# Nanobody replacements at a helix-turn-helix protein surface

A tryptophan on a helix, next to a phenylalanine, marks this site on a helix-turn-helix domain-containing protein from Brevundimonas sp. The binder is a 112-residue nanobody. All structures and changes in binding described here are computed, not measured.

Target sequence: MHFRPAANDVLVAEDLAFVQWFGVSAGRARVLSMLWRAQGEIVSASCFGLSRRSVYVYVSELRMALDPGAIHTRSKSGYALTQSGLDECRAALGAMHRWWSSEAAESRSLAA

Starting nanobody: EVQLVESGGGLVQAGGSLRLSCVASGITLSGHRVAWYRQPPGNERDWVATINGGLTAYADSVKGRFTVSRDNAKNTLYLQMNSLEPEDTATYYCWDYNARIWGQGTLVTVSS

The two are predicted to dock like this:
């Protein structure tokens, strides 16, 4: 059973959607959510609350889960989602929202 | 040998339709996250559509014109492309995220 996030807990909902859709850990989903919320703007490597080495590893794994061109490395500053990466994340969020809504409707039907 | 083989590409007039196939051998596509990507001439490979656990997601640029589906009995991924436009001209690739393998590609050319 997939956990349905509360309507007013957007950060948890995004992380959960990325965990479920991309099959990544919560830590990697958190990094992806921060990149997503920046909407293509650069997120400094220091903003993730992780060591620079951990950020490097997490971003490498996210590239494998999305695609190699989904995240640009911006020398000196950090990382940003590309338009392709933004498209994939947007679609993932939409698909998981539809899934959770469909599960809720089906559960009400079966309970009847 | 593990292999994805695309077919169904060709020359089609704008407004026309094509159905692409991606046949897998050496792996089973059922339950895998699998996607179509395309590479327009002289450009980077862009994500098009994904099927994941019975859910589907699409890039905005394919505007409900494309439908991804899977036939598990035939171990085949499909992309139905309707209302084709010249900007849909590209080599189309299938990708299996679980097996981490690309197909060889099939060329689609859309002319006026």
């Amino acid at each position: 059973m997939h956990f349905r996030p509360a309507a007013n807990d957007v950060l948890v909902a995004e992380d959960l959607a990325f965990v479920q859709w991309f099959g990544v850990s919560a830590g990697r989903a958190r990094v992806l959510s921060m990149l997503w919320r920046a909407q293509g703007e650069i997120v400094s490597a220091s903003c993730f609350g992780l060591s620079r080495r951990s950020v490097y590893v997490y971003v490498s794994e996210l590239r494998m889960a999305l695609d190699p061109g989904a995240i640009h490395t911006r020398s000196k500053s950090g990382y940003a989602l590309t338009q392709s990466g933004l498209d994939e994340c947007r679609a993932a969020l939409g698909a998981m929202h539809r899934w959770w809504s469909s599960e809720a409707a089906e559960s009400r039907s079966l309970a009847a | 040998e593990v292999q994805l083989v695309e077919s169904g590409g060709g020359l089609v007039q704008a407004g026309g339709s094509l159905r692409l196939s991606c046949v897998a051998s050496g792996i089973t596509l059922s339950g895998h996250r699998v996607a179509w990507y395309r590479q327009p001439p002289g450009n980077e490979r862009d994500w098009v559509a994904t099927i994941n656990g019975g859910l589907t997601a699409y890039a905005d640029s394919v505007k409900g014109r494309f439908t991804v589906s899977r036939d598990n009995a035939k171990n085949t991924l499909y992309l139905q492309m309707n209302s084709l436009e010249p900007e849909d001209t590209a080599t189309y690739y299938c990708w299996d995220y679980n097996a981490r393998i690309w197909g060889q590609g099939t060329l689609v050319t859309v002319s006026s």

Numbering is sequential along each chain and follows no antibody scheme. Each variant is built on and compared with the current lead, initially the starting nanobody.

## L55Y

Binder L55, in CDR2, rests against target W21 and W99. The L55Y form is predicted to grip the target far less tightly. No reliable pose emerges; tyrosine may be too bulky beside the two tryptophans.

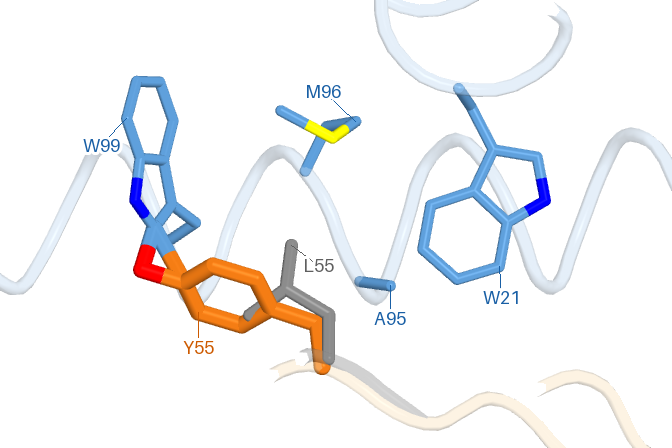
L55Y near target W21 and W99, with the old side chain gray, the new one orange and target residues blue. Dashes in these pictures mark polar contacts in a single prediction; only those that persist from model to model count as bonds in the text.

## R33Q+Y58F

Binder R33, in CDR1, contacts target F22 and hydrogen-bonds to the F22 and A65 backbones, while CDR2 Y58 grazes target A91. In the R33Q+Y58F variant, predicted recognition is much poorer than in the current lead. The binder cannot be placed with confidence, and the two effects cannot be separated.

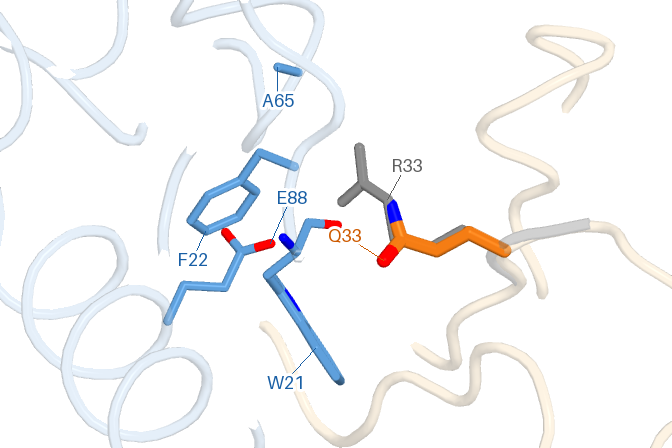
R33Q overlaid on the earlier pose, with target W21, F22, A65 and E88.

## W95Y+N98D

Binder W95 and N98, in CDR3, make no persistent target contact. For the binder carrying W95Y+N98D, modelled association is favored over the current lead, and both replacements are kept. Y95 only brushes target M64 and D98 has no stable partner, so contacts do not explain the gain.

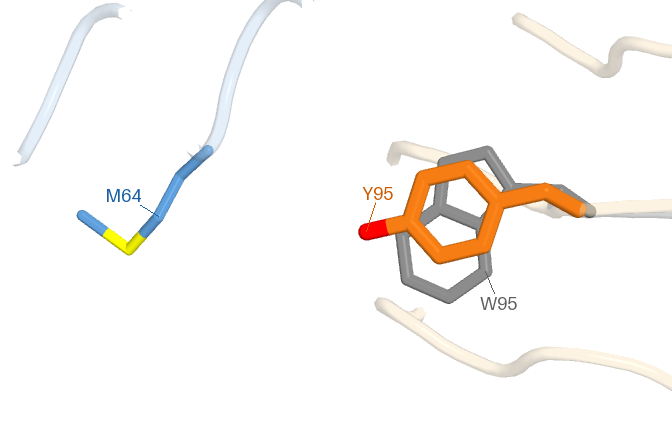
W95Y beside target M64.

## T50Y+N52D

Binder T50 and N52, in CDR2, both lie against target W21, and N52 hydrogen-bonds to its backbone. The T50Y+N52D form is expected to hold the target far more weakly. Its pose is uncertain. Tyrosine may crowd the tryptophan, or aspartate, lacking an amide donor, may forfeit the backbone bond.

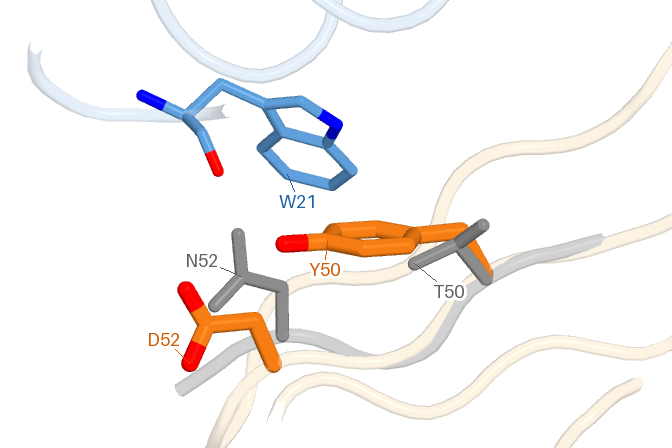
T50Y+N52D overlaid on the earlier pose, with target W21.

## L55Y on the W95Y+N98D background

Binder L55, the neighbor of target W21 and W99, again becomes tyrosine. In this variant, computed recognition is far poorer than in the current lead. Again no dependable pose results, suggesting a local misfit that the altered CDR3 does not relieve.

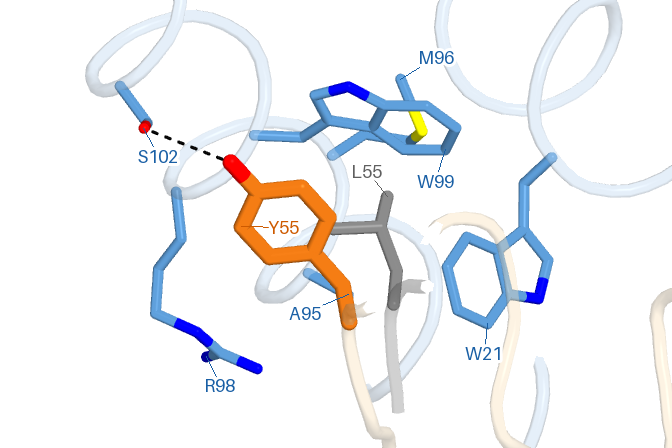
L55Y with target W21, A95, R98 and W99.

## A57V+Y58K

In CDR2, binder A57 contacts target W21 and A91, and binder Y58 lightly touches the latter. With A57V+Y58K, predicted association is favored over the current lead, and both are carried forward. V57 and K58 keep the same partners, while framework E44 gains a hydrogen bond to target H72. Valine may fill the nonpolar space better, but its contribution is not isolated.

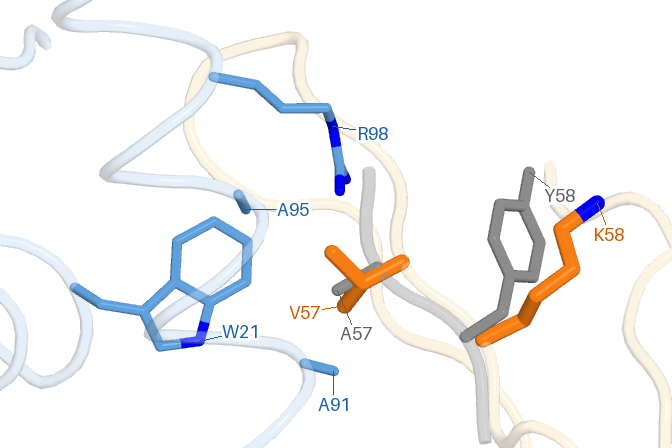
A57V+Y58K with target W21, A91, A95 and R98.

## N52Y

Binder N52 sits against target W21 and bonds to its backbone. The N52Y form is modelled to grip much less tightly. No trustworthy pose is found; a large ring probably cannot reproduce the short amide's close polar contact.

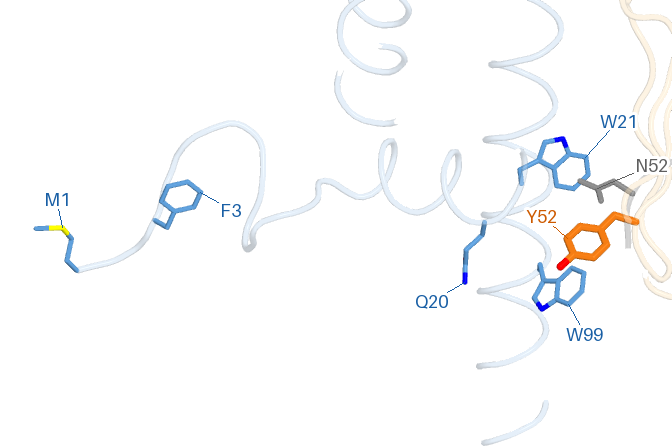
N52Y with target Q20, W21 and W99.

## Y97L+R100Y

In CDR3, binder Y97 lies against target A65 and L66 and hydrogen-bonds to E88, while binder R100 contacts target M64. In the Y97L+R100Y variant, predicted recognition falls far below that of the current lead. Y100 still meets target M64, but L97 retains only target L66. Losing the bond to the glutamate is a plausible cause, though either replacement could contribute.

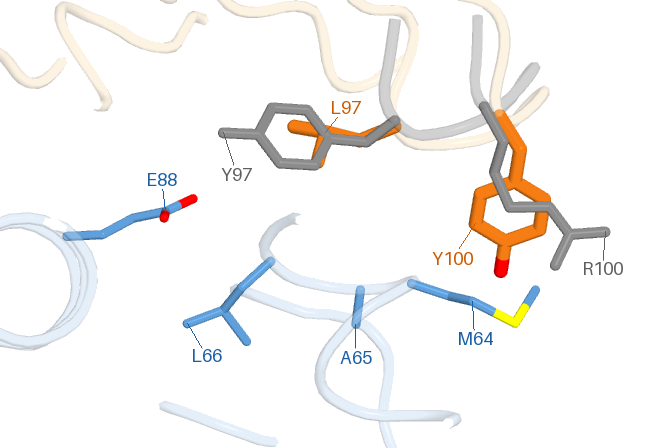
Y97L+R100Y with target M64, A65, L66 and E88.

## Y97K

Binder Y97, which touches target A65, L66 and E88, now changes alone. For the binder carrying Y97K, computed association is favored, and this variant becomes the current lead.

K97 forms a salt bridge with target E88 and hydrogen-bonds to the A65 and L66 backbones. Its ammonium group likely suits this cluster of carboxylate and carbonyl oxygens. Elsewhere, binder Y95 gains a bond to the target M64 backbone, binder W102 meets target D67, and binder R33 trades a backbone bond to target A65 for one to W21. Binder Y37 loses a hydrogen bond to target D67.

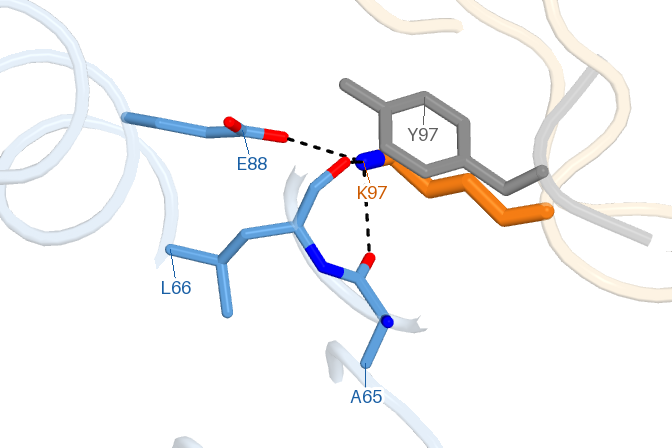
Y97K with target A65, L66 and E88.

## K97L

Binder K97 links target E88 with the A65 and L66 backbones. The K97L form is predicted to grip far less tightly. L97 merely skims target A65, although binder R33 gains a backbone bond to target F22 and binder L55 reaches target A95. These additions apparently cannot make up for lysine's charge and hydrogen bonds.

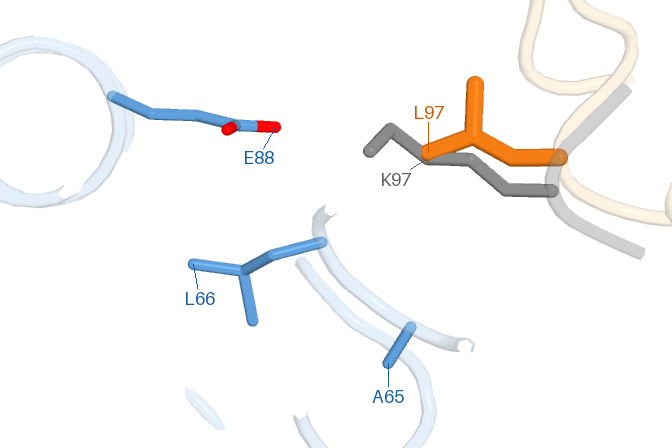
K97L with target A65, L66 and E88.

## V57A+K97R

Binder V57 contacts target W21 and A91, while binder K97 bonds to target A65, L66 and E88. In the V57A+K97R variant, modelled recognition is much poorer than in the current lead. A57 keeps both partners. R97 retains the salt bridge and the bond to target A65 and leans on F22, but loses the L66 bond. The broad guanidinium group may fit less well than lysine's compact tip.

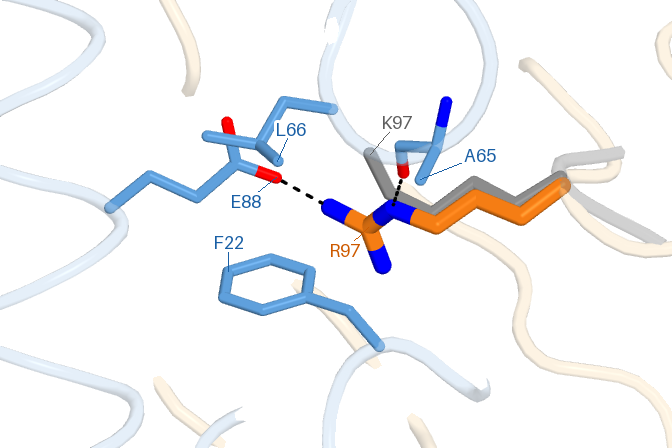
K97R with target F22, A65, L66 and E88.

## R33T+K97N

Binder R33 bonds to the target W21 backbone and lies against F22; binder K97 engages target A65, L66 and E88. With R33T+K97N, predicted association is strongly disfavored relative to the current lead. The pose is unresolved, but both new side chains are shorter and neutral, and may not reach those partners.

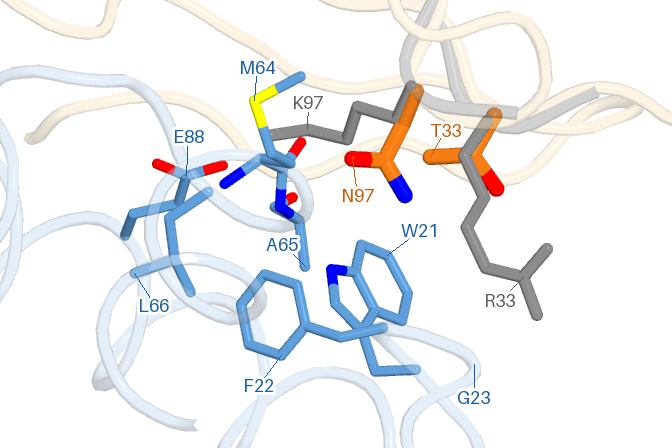
R33T+K97N overlaid on the earlier pose, with target W21, F22, A65, L66 and E88.

## V57A+R100Q

Binder V57 touches target W21 and A91, and binder R100 rests on target M64. The V57A+R100Q form is expected to grip about as tightly as the current lead, which is retained. Both new residues keep these contacts. Tolerance of alanine here suggests that K97R drove the loss in V57A+K97R.

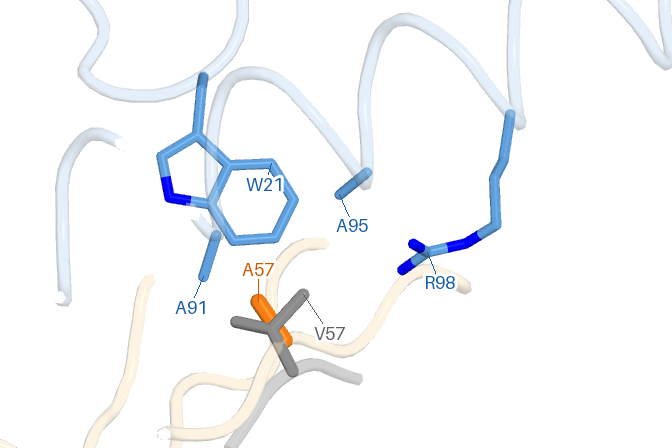
V57A with target W21, A91, A95 and R98.

## R33L

Binder R33 contacts target F22 and the W21 backbone. In the R33L variant, computed recognition roughly equals that of the current lead, which stays unchanged. L33 nestles against target W21 and F22, so nonpolar contact may offset the lost hydrogen bond.

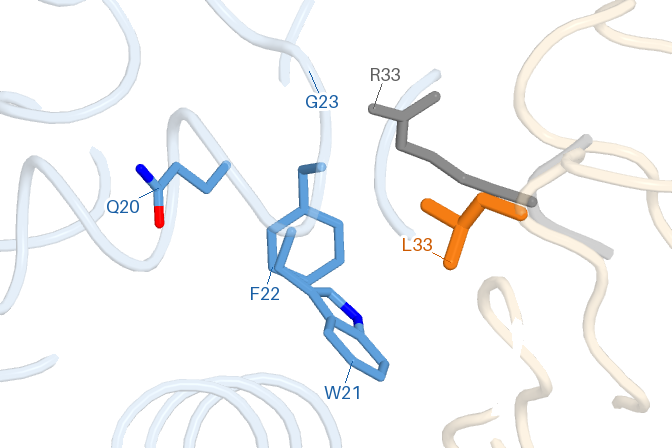
R33L with target Q20, W21, F22 and G23.

## L55G

Binder L55 spans target W21 and W99. For the binder carrying L55G, predicted association is disfavored relative to the current lead. G55 scarcely reaches target W21 and loses W99, probably leaving aromatic surface uncovered.

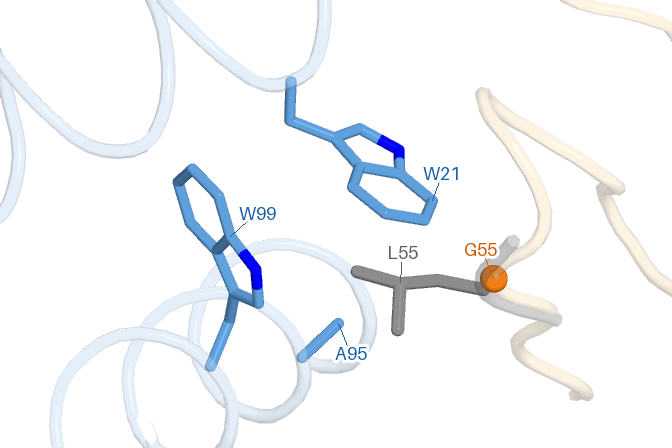
L55G with target W21, A95 and W99.

## R33Y+V57E

Binder R33 engages target W21 and F22, and binder V57 sits against target W21 and A91. The R33Y+V57E form is modelled to grip far less tightly.

Y33 keeps target F22 and hydrogen-bonds to E88 instead of W21. E57 adds contact with target A95 and a salt bridge to R98, while binder E44 and K97 settle against target H72 and A65, respectively. These added contacts do not explain the loss, though partly burying a carboxylate could be costly.

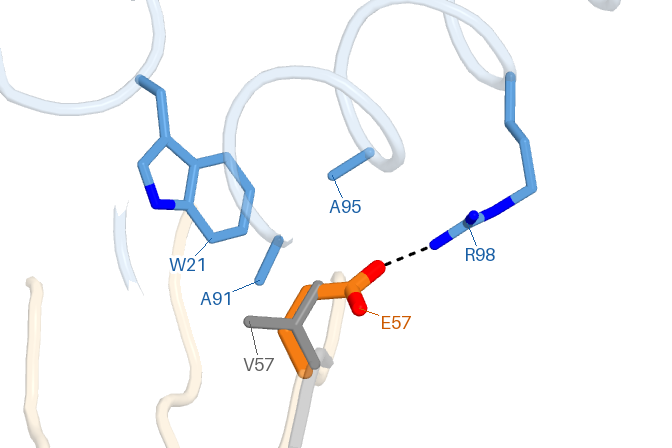
V57E with target W21, A91, A95 and R98.

## A57V+Y58K+W95Y+Y97K+N98D

The best design overall combines these five replacements. It is predicted to bind far better than the starting nanobody, with a confidently modelled interface.

Its sequence: EVQLVESGGGLVQAGGSLRLSCVASGITLSGHRVAWYRQPPGNERDWVATINGGLTVKADSVKGRFTVSRDNAKNTLYLQMNSLEPEDTATYYCYDKDARIWGQGTLVTVSS

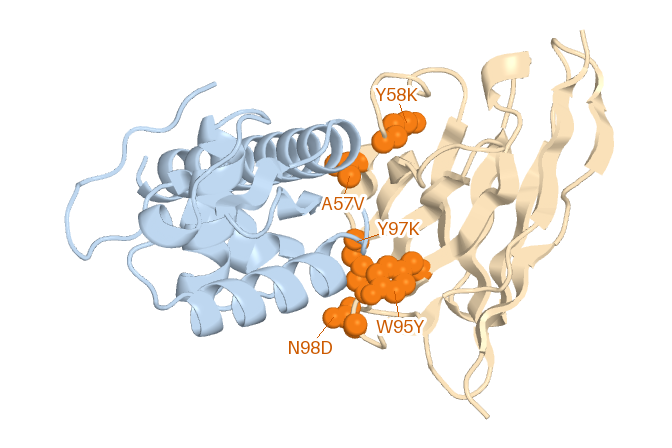
The whole complex, with the target pale blue, the binder pale orange and side chains that differ from the start as orange spheres.

The predictions favor compact CDR2 side chains around target W21: threonine at binder position 50, asparagine at 52 for the backbone bond, leucine at 55, and valine or alanine at 57. They argue against tyrosine at 52 or 55 and glycine at 55. T50Y, N52D and V57E are suspect, but appear only in paired replacements.

At binder position 97 they favor lysine, which reaches target E88 and the A65 and L66 backbones together. Tyrosine serves less well and leucine far less well; arginine and asparagine fare poorly in pairs.

Binder position 33 accepts arginine or leucine against target F22, and position 100 appears to accept arginine or glutamine against target M64. Framework Y37, E44, W47 and W102 complete the modelled interface, although alternatives there are untested. Overall, the predictions favor nonpolar groups sized to fit the target's tryptophans and a compact positive charge beside its E88.